# An antibody Fv against a Rhodococcus Asp23/Gls24 protein

The binder covers a largely nonpolar helical surface, and the loops beside it, on an Asp23/Gls24 family envelope stress response protein from Rhodococcus. Every structure and binding outcome here is computed rather than measured.

Target: MTTPAEPAELAAAAALQVPGVAELHGGAFGEVATYLPGRRVTGIRLGADTCAVHLVVEYPADLYAVAAAVRDRLRPLVGVPVDVTIEDLRTPSPDGEHPTSEVTQ

Starting design: VH: EVQLVESGGGLVQPGGSLRLSCAASGFTLSDYGMHWVRQAPGKGLEWVASIEGPSGYTSYADSVKGRFTISADTSKNTAYLQMNSLRAEDTAVYYCAREIVEYILFFYISLGGFEYWGQGTLVTVSS VL: DIQMTQSPSSLSASVGDRVTITCRASQSVLFLLAWYQQKPGKAPKLLIYSATSLQSGVPSRFSGSRSGTDFTLTISSLQPEDFATYYCQQSSSNRYTFGQGTKVEIK

In silico complex, binder last:
Amino acid sequence: MTTPAEPAELAAAAALQVPGVAELHGGAFGEVATYLPGRRVTGIRLGADTCAVHLVVEYPADLYAVAAAVRDRLRPLVGVPVDVTIEDLRTPSPDGEHPTSEVTQ
Amino acid sequence: EVQLVESGGGLVQPGGSLRLSCAASGFTLSDYGMHWVRQAPGKGLEWVASIEGPSGYTSYADSVKGRFTISADTSKNTAYLQMNSLRAEDTAVYYCAREIVEYILFFYISLGGFEYWGQGTLVTVSS
Amino acid sequence: DIQMTQSPSSLSASVGDRVTITCRASQSVLFLLAWYQQKPGKAPKLLIYSATSLQSGVPSRFSGSRSGTDFTLTISSLQPEDFATYYCQQSSSNRYTFGQGTKVEIK
Repeated sequence: MTTPAEPAELAAAAALQVPGVAELHGGAFGEVATYLPGRRVTGIRLGADTCAVHLVVEYPADLYAVAAAVRDRLRPLVGVPVDVTIEDLRTPSPDGEHPTSEVTQ
Repeated sequence: EVQLVESGGGLVQPGGSLRLSCAASGFTLSDYGMHWVRQAPGKGLEWVASIEGPSGYTSYADSVKGRFTISADTSKNTAYLQMNSLRAEDTAVYYCAREIVEYILFFYISLGGFEYWGQGTLVTVSS
Repeated sequence: DIQMTQSPSSLSASVGDRVTITCRASQSVLFLLAWYQQKPGKAPKLLIYSATSLQSGVPSRFSGSRSGTDFTLTISSLQPEDFATYYCQQSSSNRYTFGQGTKVEIK
């Protein structure tokens, strides 16, 4: 089997496919990323001891359920503990202010 | 052998409703899910709606959200697209399709790509 | 939504030509990019999935490549049965977007 994906890319794809995840988020300064030859995986920082995952989640959603689902899906893929942070919410309406919240698991 | 057969297309007036069926054989629908893609006469392909196999999660294109509902009946191995408040711009051939997925470590992951397609069913919305 | 900009919109070529079609995503879609061939009156046929993987039964003259958000379908030596319309399609985030299509016509 030939896969075009590095572990961090597979993790990013798996996270994006969890219902309720809108996109991955690179952190306030772009600090949450994994660097690969010729490319970058935003929103996944895969280290030797832990994997950080930062998300934007669809609103309305059960934020803790989404975070738990991402953690549970990624843990066997990356083989280290997974820390999930929700950086922002995406709303179905462009009108008005929407709140930003952070959830860490 | 994997087969997908759409049915239920026809002529309907604007504001009307129609339900499309996609009968699946050769695989278990609840393991893979189903996708609807449409093509207006002389135009390109447009994704319409999806239902994920294991979770039942549904997603919709913005152009149909609130008007169309995708569902599945696992006992009949059949997916449905309920189309309400139909408009002229919904006129198209409607295909159902199955995505390539891989089951890895207790979850499924989409590899991108619709590997099986039905023959299509024509929906015409006209007075 | 992620937009897929496909180019050219059409091209004319002769049998034996090398044909290249490109698709650019408005943001990262990782490796989740497919290519399809469609002939008039028929359902689309999958050629390439996961950006570079050749679907079973597809001739080896078809290949896909990826550079960041730029994706390329190449037909190394065009055959008579390859005159068709080609589409790219991304599948990240449980939403799907097709490119506008490229019609490959006989010169």

Binder residues carry HC (heavy chain) or LC (light chain), numbered sequentially along each chain; unprefixed residues are the target's. Initially, CDR-H3 reaches from L10 and A14 across to R73, P76 and L77, while CDR-L1 covers A12 and A13. Each candidate is made from, and compared with, the best design so far, called the reference.

## CDR-H3 and the helical face

Problem: HC I104 grazes L77, and HC Y108 grazes R73. What follows from HC I104M with HC Y108F?

Solution: The candidate ranks worse. It has no reliable pose, so contacts cannot tell us whether the more flexible methionine or the missing hydroxyl matters.

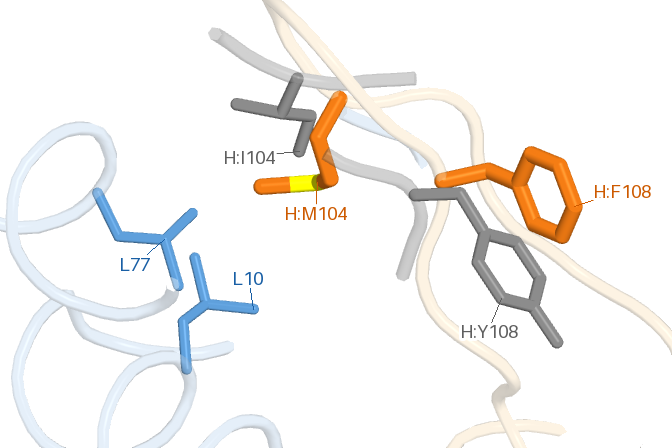
HC I104M and HC Y108F near L10 and L77, with old side chains gray, new ones orange and target residues blue. Only one of the repeated predictions is pictured each time, with dashes for its possible hydrogen bonds; the text goes by what most predictions agree on, which may be fewer bonds.

Problem: HC F107 packs against A14, R73 and L77. How does HC F107V fare?

Solution: Predicted affinity rises sharply, and this becomes the reference. Valine packs on R73, P76 and L77. HC Y108 gains a backbone hydrogen bond to R73, HC I109 reaches L77, and HC L105 trades P76 for L77. A compact nonpolar side chain probably lets the loop settle better against the helix.

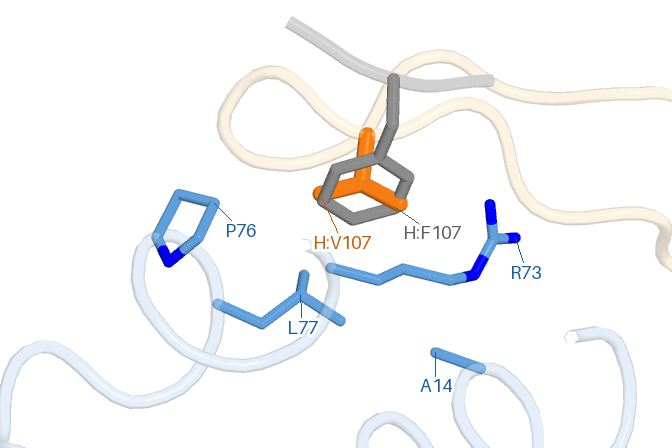
HC F107V with A14, R73, P76 and L77.

Problem: HC V101 has no lasting contact with the target. Does HC V101D matter?

Solution: It is predicted to be deleterious. Aspartate makes no steady contact either, so the interface offers no explanation.

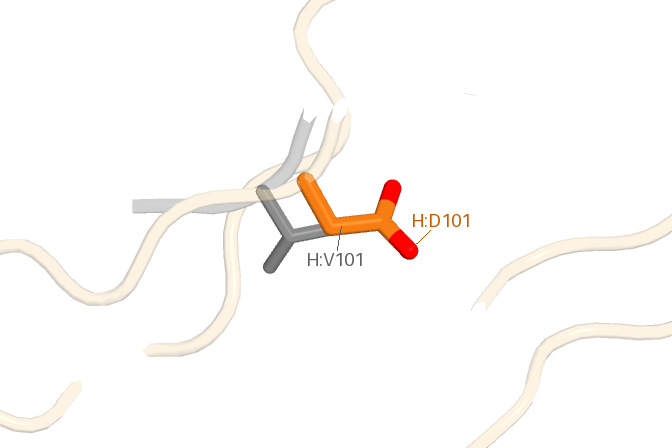
HC V101D, with no target residue close enough to draw.

Problem: HC E102 brushes M1, HC V107 packs on R73, P76 and L77, and HC S110 forms a backbone hydrogen bond with Q17. What do HC E102G, HC V107S and HC S110N do together?

Solution: They are predicted to impair binding severely. Glycine loses touch, serine retains only L77, and asparagine keeps the Q17 bond. The pose shifts, and HC E52 gains a salt bridge to R73, but the hydrogen bonds from HC Y108 to R73 and LC N94 to Q17 disappear. Lost nonpolar packing and a looser loop are both plausible causes.

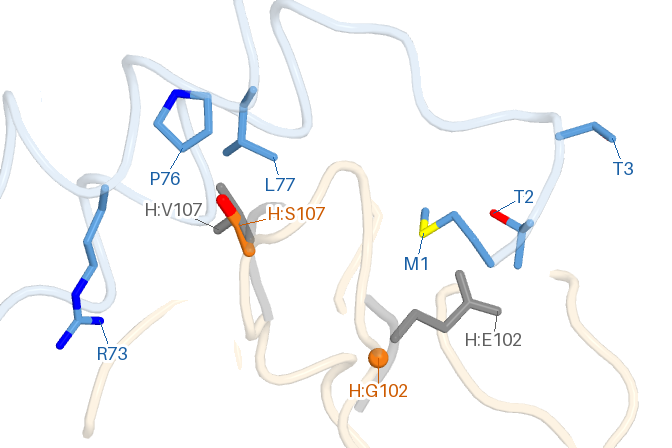
HC V107S and HC E102G with M1, T3, R73, P76 and L77.

## Around A13, A14 and L16

Problem: HC I109 packs on L77, while HC F106 and LC S92 make no steady contact. Where do HC F106E, HC I109L and LC S92V lead?

Solution: The candidate ranks better, and all three edits enter the reference. Leucine packs on A13 and A14, valine grazes L16, and glutamate stays out of contact. HC I104 now meets L77, and LC S50 meets P4. Leucine may suit the flat patch the alanines leave, though its contribution is not isolated.

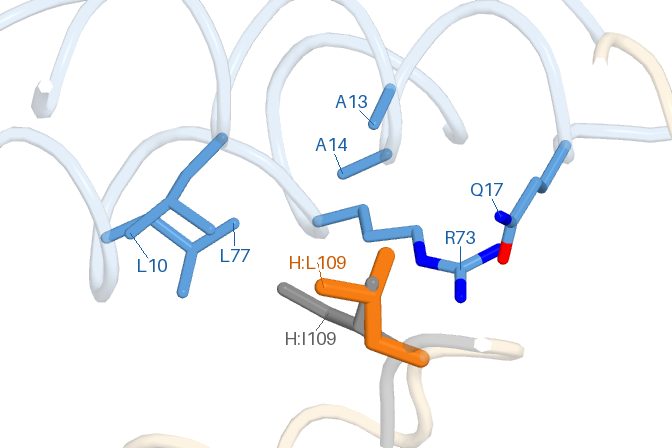
HC I109L with L10, A13, A14 and L77.

Problem: HC L109 covers A13 and A14, HC L111 skims T3, and LC S93 skims L16 and A22. What happens with HC L109V, HC L111E and LC S93Y?

Solution: Predicted affinity falls steeply. Tyrosine packs on L16, A22 and E23, but valine merely brushes Q17 and R73, glutamate grazes T2, and LC S50 leaves P4. Valine may be too short to cover the alanines, although the other edits could share responsibility.

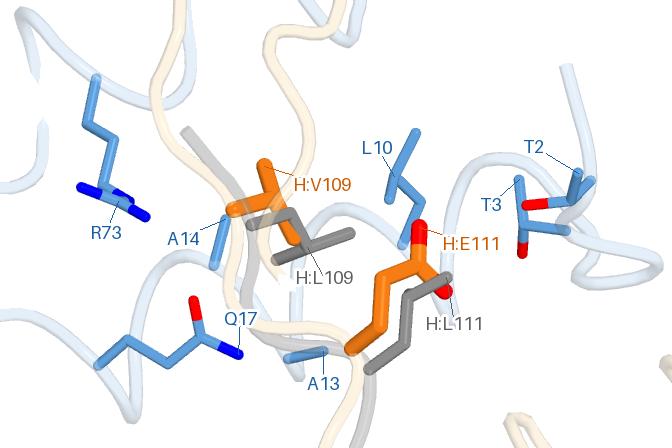
HC L109V and HC L111E with T2, T3, A13, A14, Q17 and R73.

Problem: HC L111 lightly touches T3, LC F31 lies across A5, E9, L10 and A13, and LC S50 rests on P4. What about HC L111I, LC F31M and LC S50A?

Solution: This set is expected to hurt considerably. Isoleucine still grazes T3, methionine keeps only A5, and alanine loses P4. Giving up the broad aromatic face is a likely, but unseparated, cost.

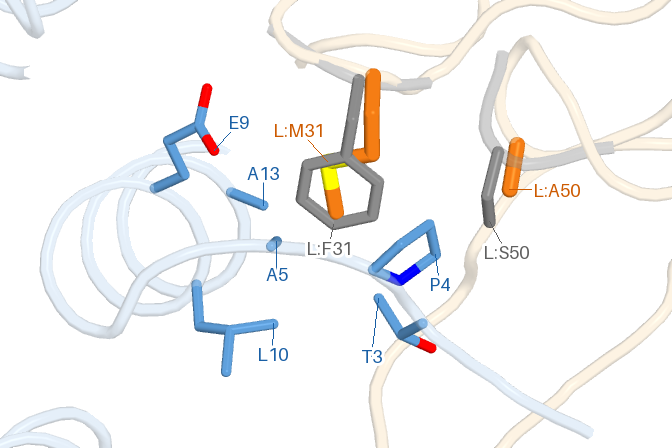
LC F31M and LC S50A with P4, A5, E9, L10 and A13.

Problem: HC S110 has its backbone bond to Q17, HC L111 grazes T3, and LC L30 packs on A12 and A13. How do HC S110H, HC L111S and LC L30I compare?

Solution: Together they are predicted to be neutral, so the reference stays. Histidine keeps the bond and packs on Q17, isoleucine adds E9, and serine has no steady partner. HC L109 loses A13 and LC S50 loses P4, so gains and losses may cancel.

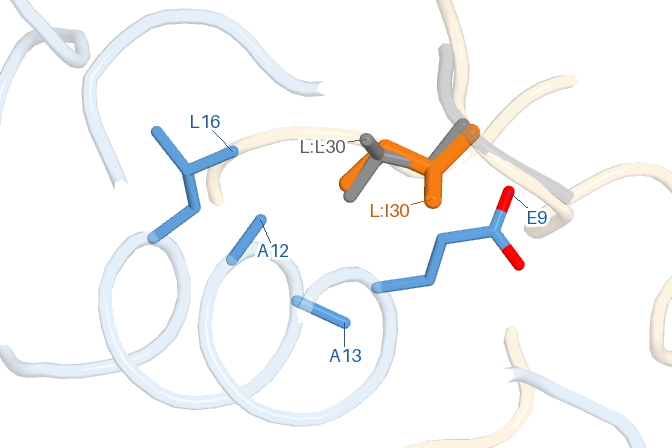
LC L30I with E9, A12 and A13.

## The rim of the interface

Problem: HC L105 sits against P76. What does HC L105F change?

Solution: The ranking hardly moves. Phenylalanine also packs on P76, so the ring seems to do the same job as leucine.

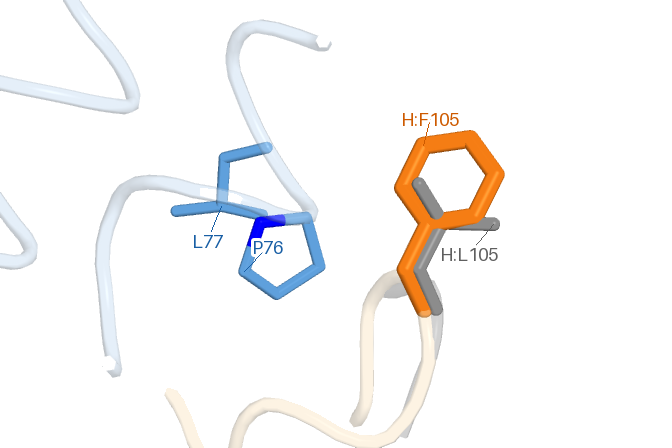
HC L105F with P76 and L77.

Problem: HC L111 makes only glancing contact with T3. What is the effect of HC L111Y?

Solution: It is predicted to be strongly deleterious. No dependable pose emerges, leaving the cause uncertain. Since a candidate with serine here holds its rank, limited room for a ring is one possibility.

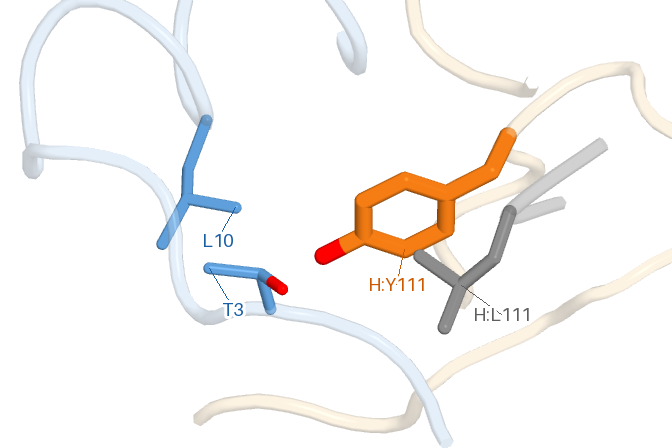
HC L111Y with T3 and L10.

Problem: LC S50 packs on P4, and LC S93 brushes L16 and A22. How do LC S50G and LC S93F fare?

Solution: They are predicted to impair binding. Glycine loses P4, while phenylalanine packs on L16, A22 and E23. The pose shifts, and LC N94 loses its packing and hydrogen bond with Q17. Both candidates with a ring at LC 93 rank worse despite the added packing, though neither isolates that edit.

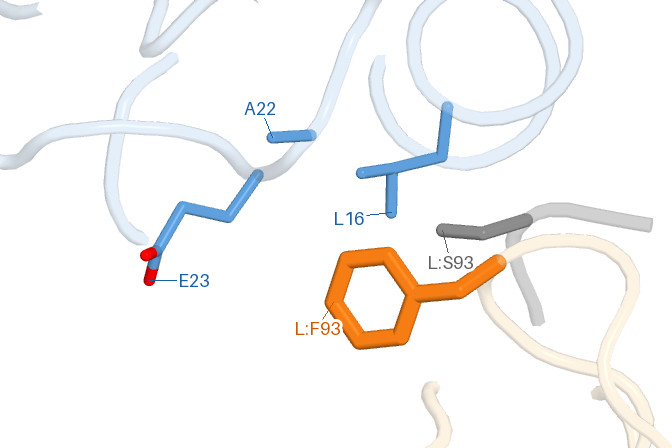
LC S93F with L16, A22 and E23.

Problem: HC V101 has no steady partner, and HC E102 grazes T3. What comes of HC V101D with HC E102P?

Solution: The pair is predicted to improve binding and joins the reference. Neither new residue holds a contact, but the pose shifts: HC E52 forms a salt bridge with R73, and HC L105 gains T3 and P4. HC I104 leaves L10 and L77, and HC V107 leaves R73. Proline restricts the backbone and may reshape the loop. HC V101D alone ranks worse on an earlier reference, so the gain probably depends on proline or the changed surroundings.

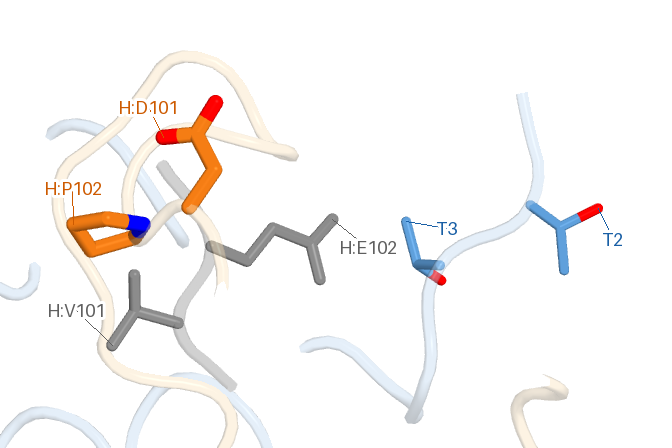
HC E102P and HC V101D with T2 and T3.

## Across the two helices

Problem: HC E52 pairs with R73, HC L105 packs on T3, P4 and L10, and HC V107 on P76 and L77. What do HC E52W, HC L105F and HC V107W bring?

Solution: Predicted affinity falls. The pose shifts, the salt bridge disappears, and HC F105 lies on P76. HC W107 packs on A14, R73 and L77 and hydrogen-bonds to the R73 backbone. HC L109 gains Q17, while HC Y108 stops packing on R73. Renewed bulk at HC 107 and the lost charge pair may both contribute.

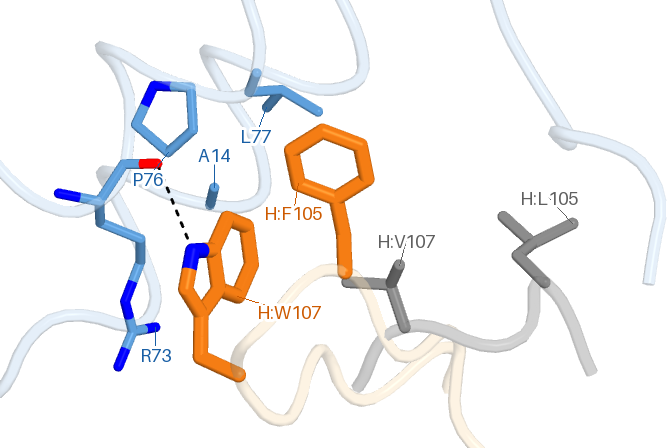
HC V107W and HC L105F with A14, R73, P76 and L77, the old binder laid onto the new pose.

Problem: LC L30 covers A12 and A13. What does LC L30I do alone?

Solution: It is predicted to be neutral and is not kept. Isoleucine retains the alanines and adds E9, suggesting that either isomer covers this shallow surface adequately.

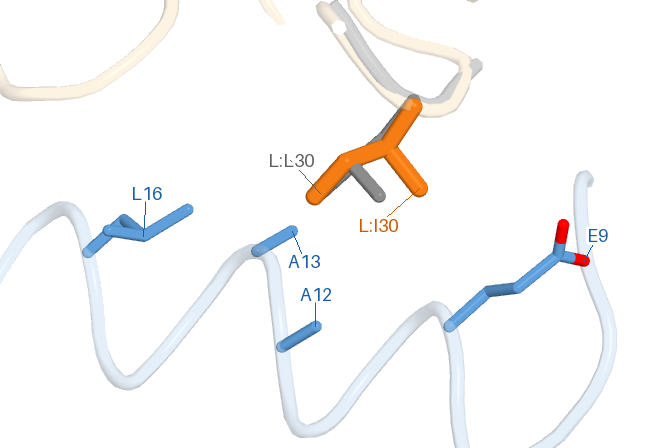
LC L30I with E9, A12, A13 and L16.

Problem: HC L109 packs on L10, A13 and A14. Does HC L109M make a difference?

Solution: Predicted affinity is about the same, and leucine stays. Methionine keeps those partners and reaches L77, with its flexibility perhaps offsetting the extra packing.

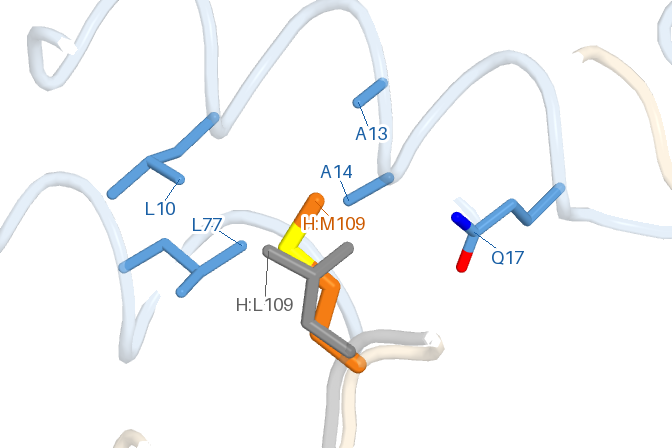
HC L109M with L10, A13, A14 and L77.

## What the target wants from a binder

The best design carries HC V101D, HC E102P, HC F106E, HC F107V, HC I109L and LC S92V. It ranks far better than the start, with a confidently predicted interface.

Final design: VH: EVQLVESGGGLVQPGGSLRLSCAASGFTLSDYGMHWVRQAPGKGLEWVASIEGPSGYTSYADSVKGRFTISADTSKNTAYLQMNSLRAEDTAVYYCAREIDPYILEVYLSLGGFEYWGQGTLVTVSS VL: DIQMTQSPSSLSASVGDRVTITCRASQSVLFLLAWYQQKPGKAPKLLIYSATSLQSGVPSRFSGSRSGTDFTLTISSLQPEDFATYYCQQSVSNRYTFGQGTKVEIK

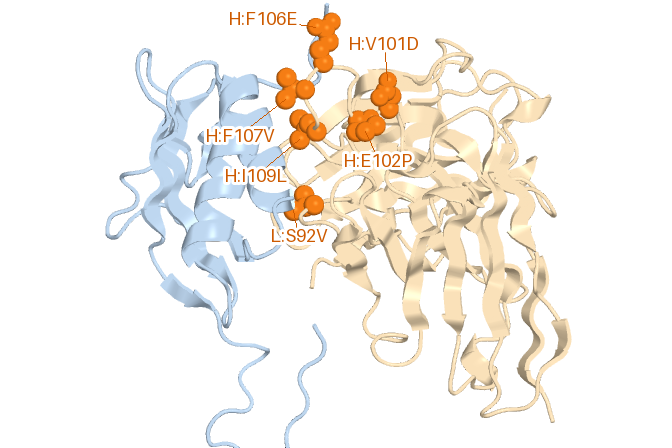
The final complex, with the target pale blue, the binder pale orange and side chains that differ from the start as orange spheres.

The predictions favor well-fitted nonpolar packing: compact valine at HC 107 against P76 and L77, and leucine or methionine at HC 109 over L10, A13 and A14. They also favor keeping the LC F31 ring along the first helix, leucine or isoleucine at LC 30, and the HC D101 and HC P102 pair. HC L105 covers T3, P4 and L10, HC Y108 packs on R73, and HC Y57 rests on P19.

Polar contacts complete the modelled interface. HC E52 pairs with R73, and HC S110 and LC N94 hydrogen-bond to Q17. LC R66 pairs with E9, though it also sits near the like-charged R39.

The predictions argue most directly against phenylalanine at HC 107 and tyrosine at HC 111. Combined edits also caution against serine or tryptophan at HC 107, valine at HC 109 and rings at LC 93. Extra contacts alone do not reliably raise predicted affinity on this surface.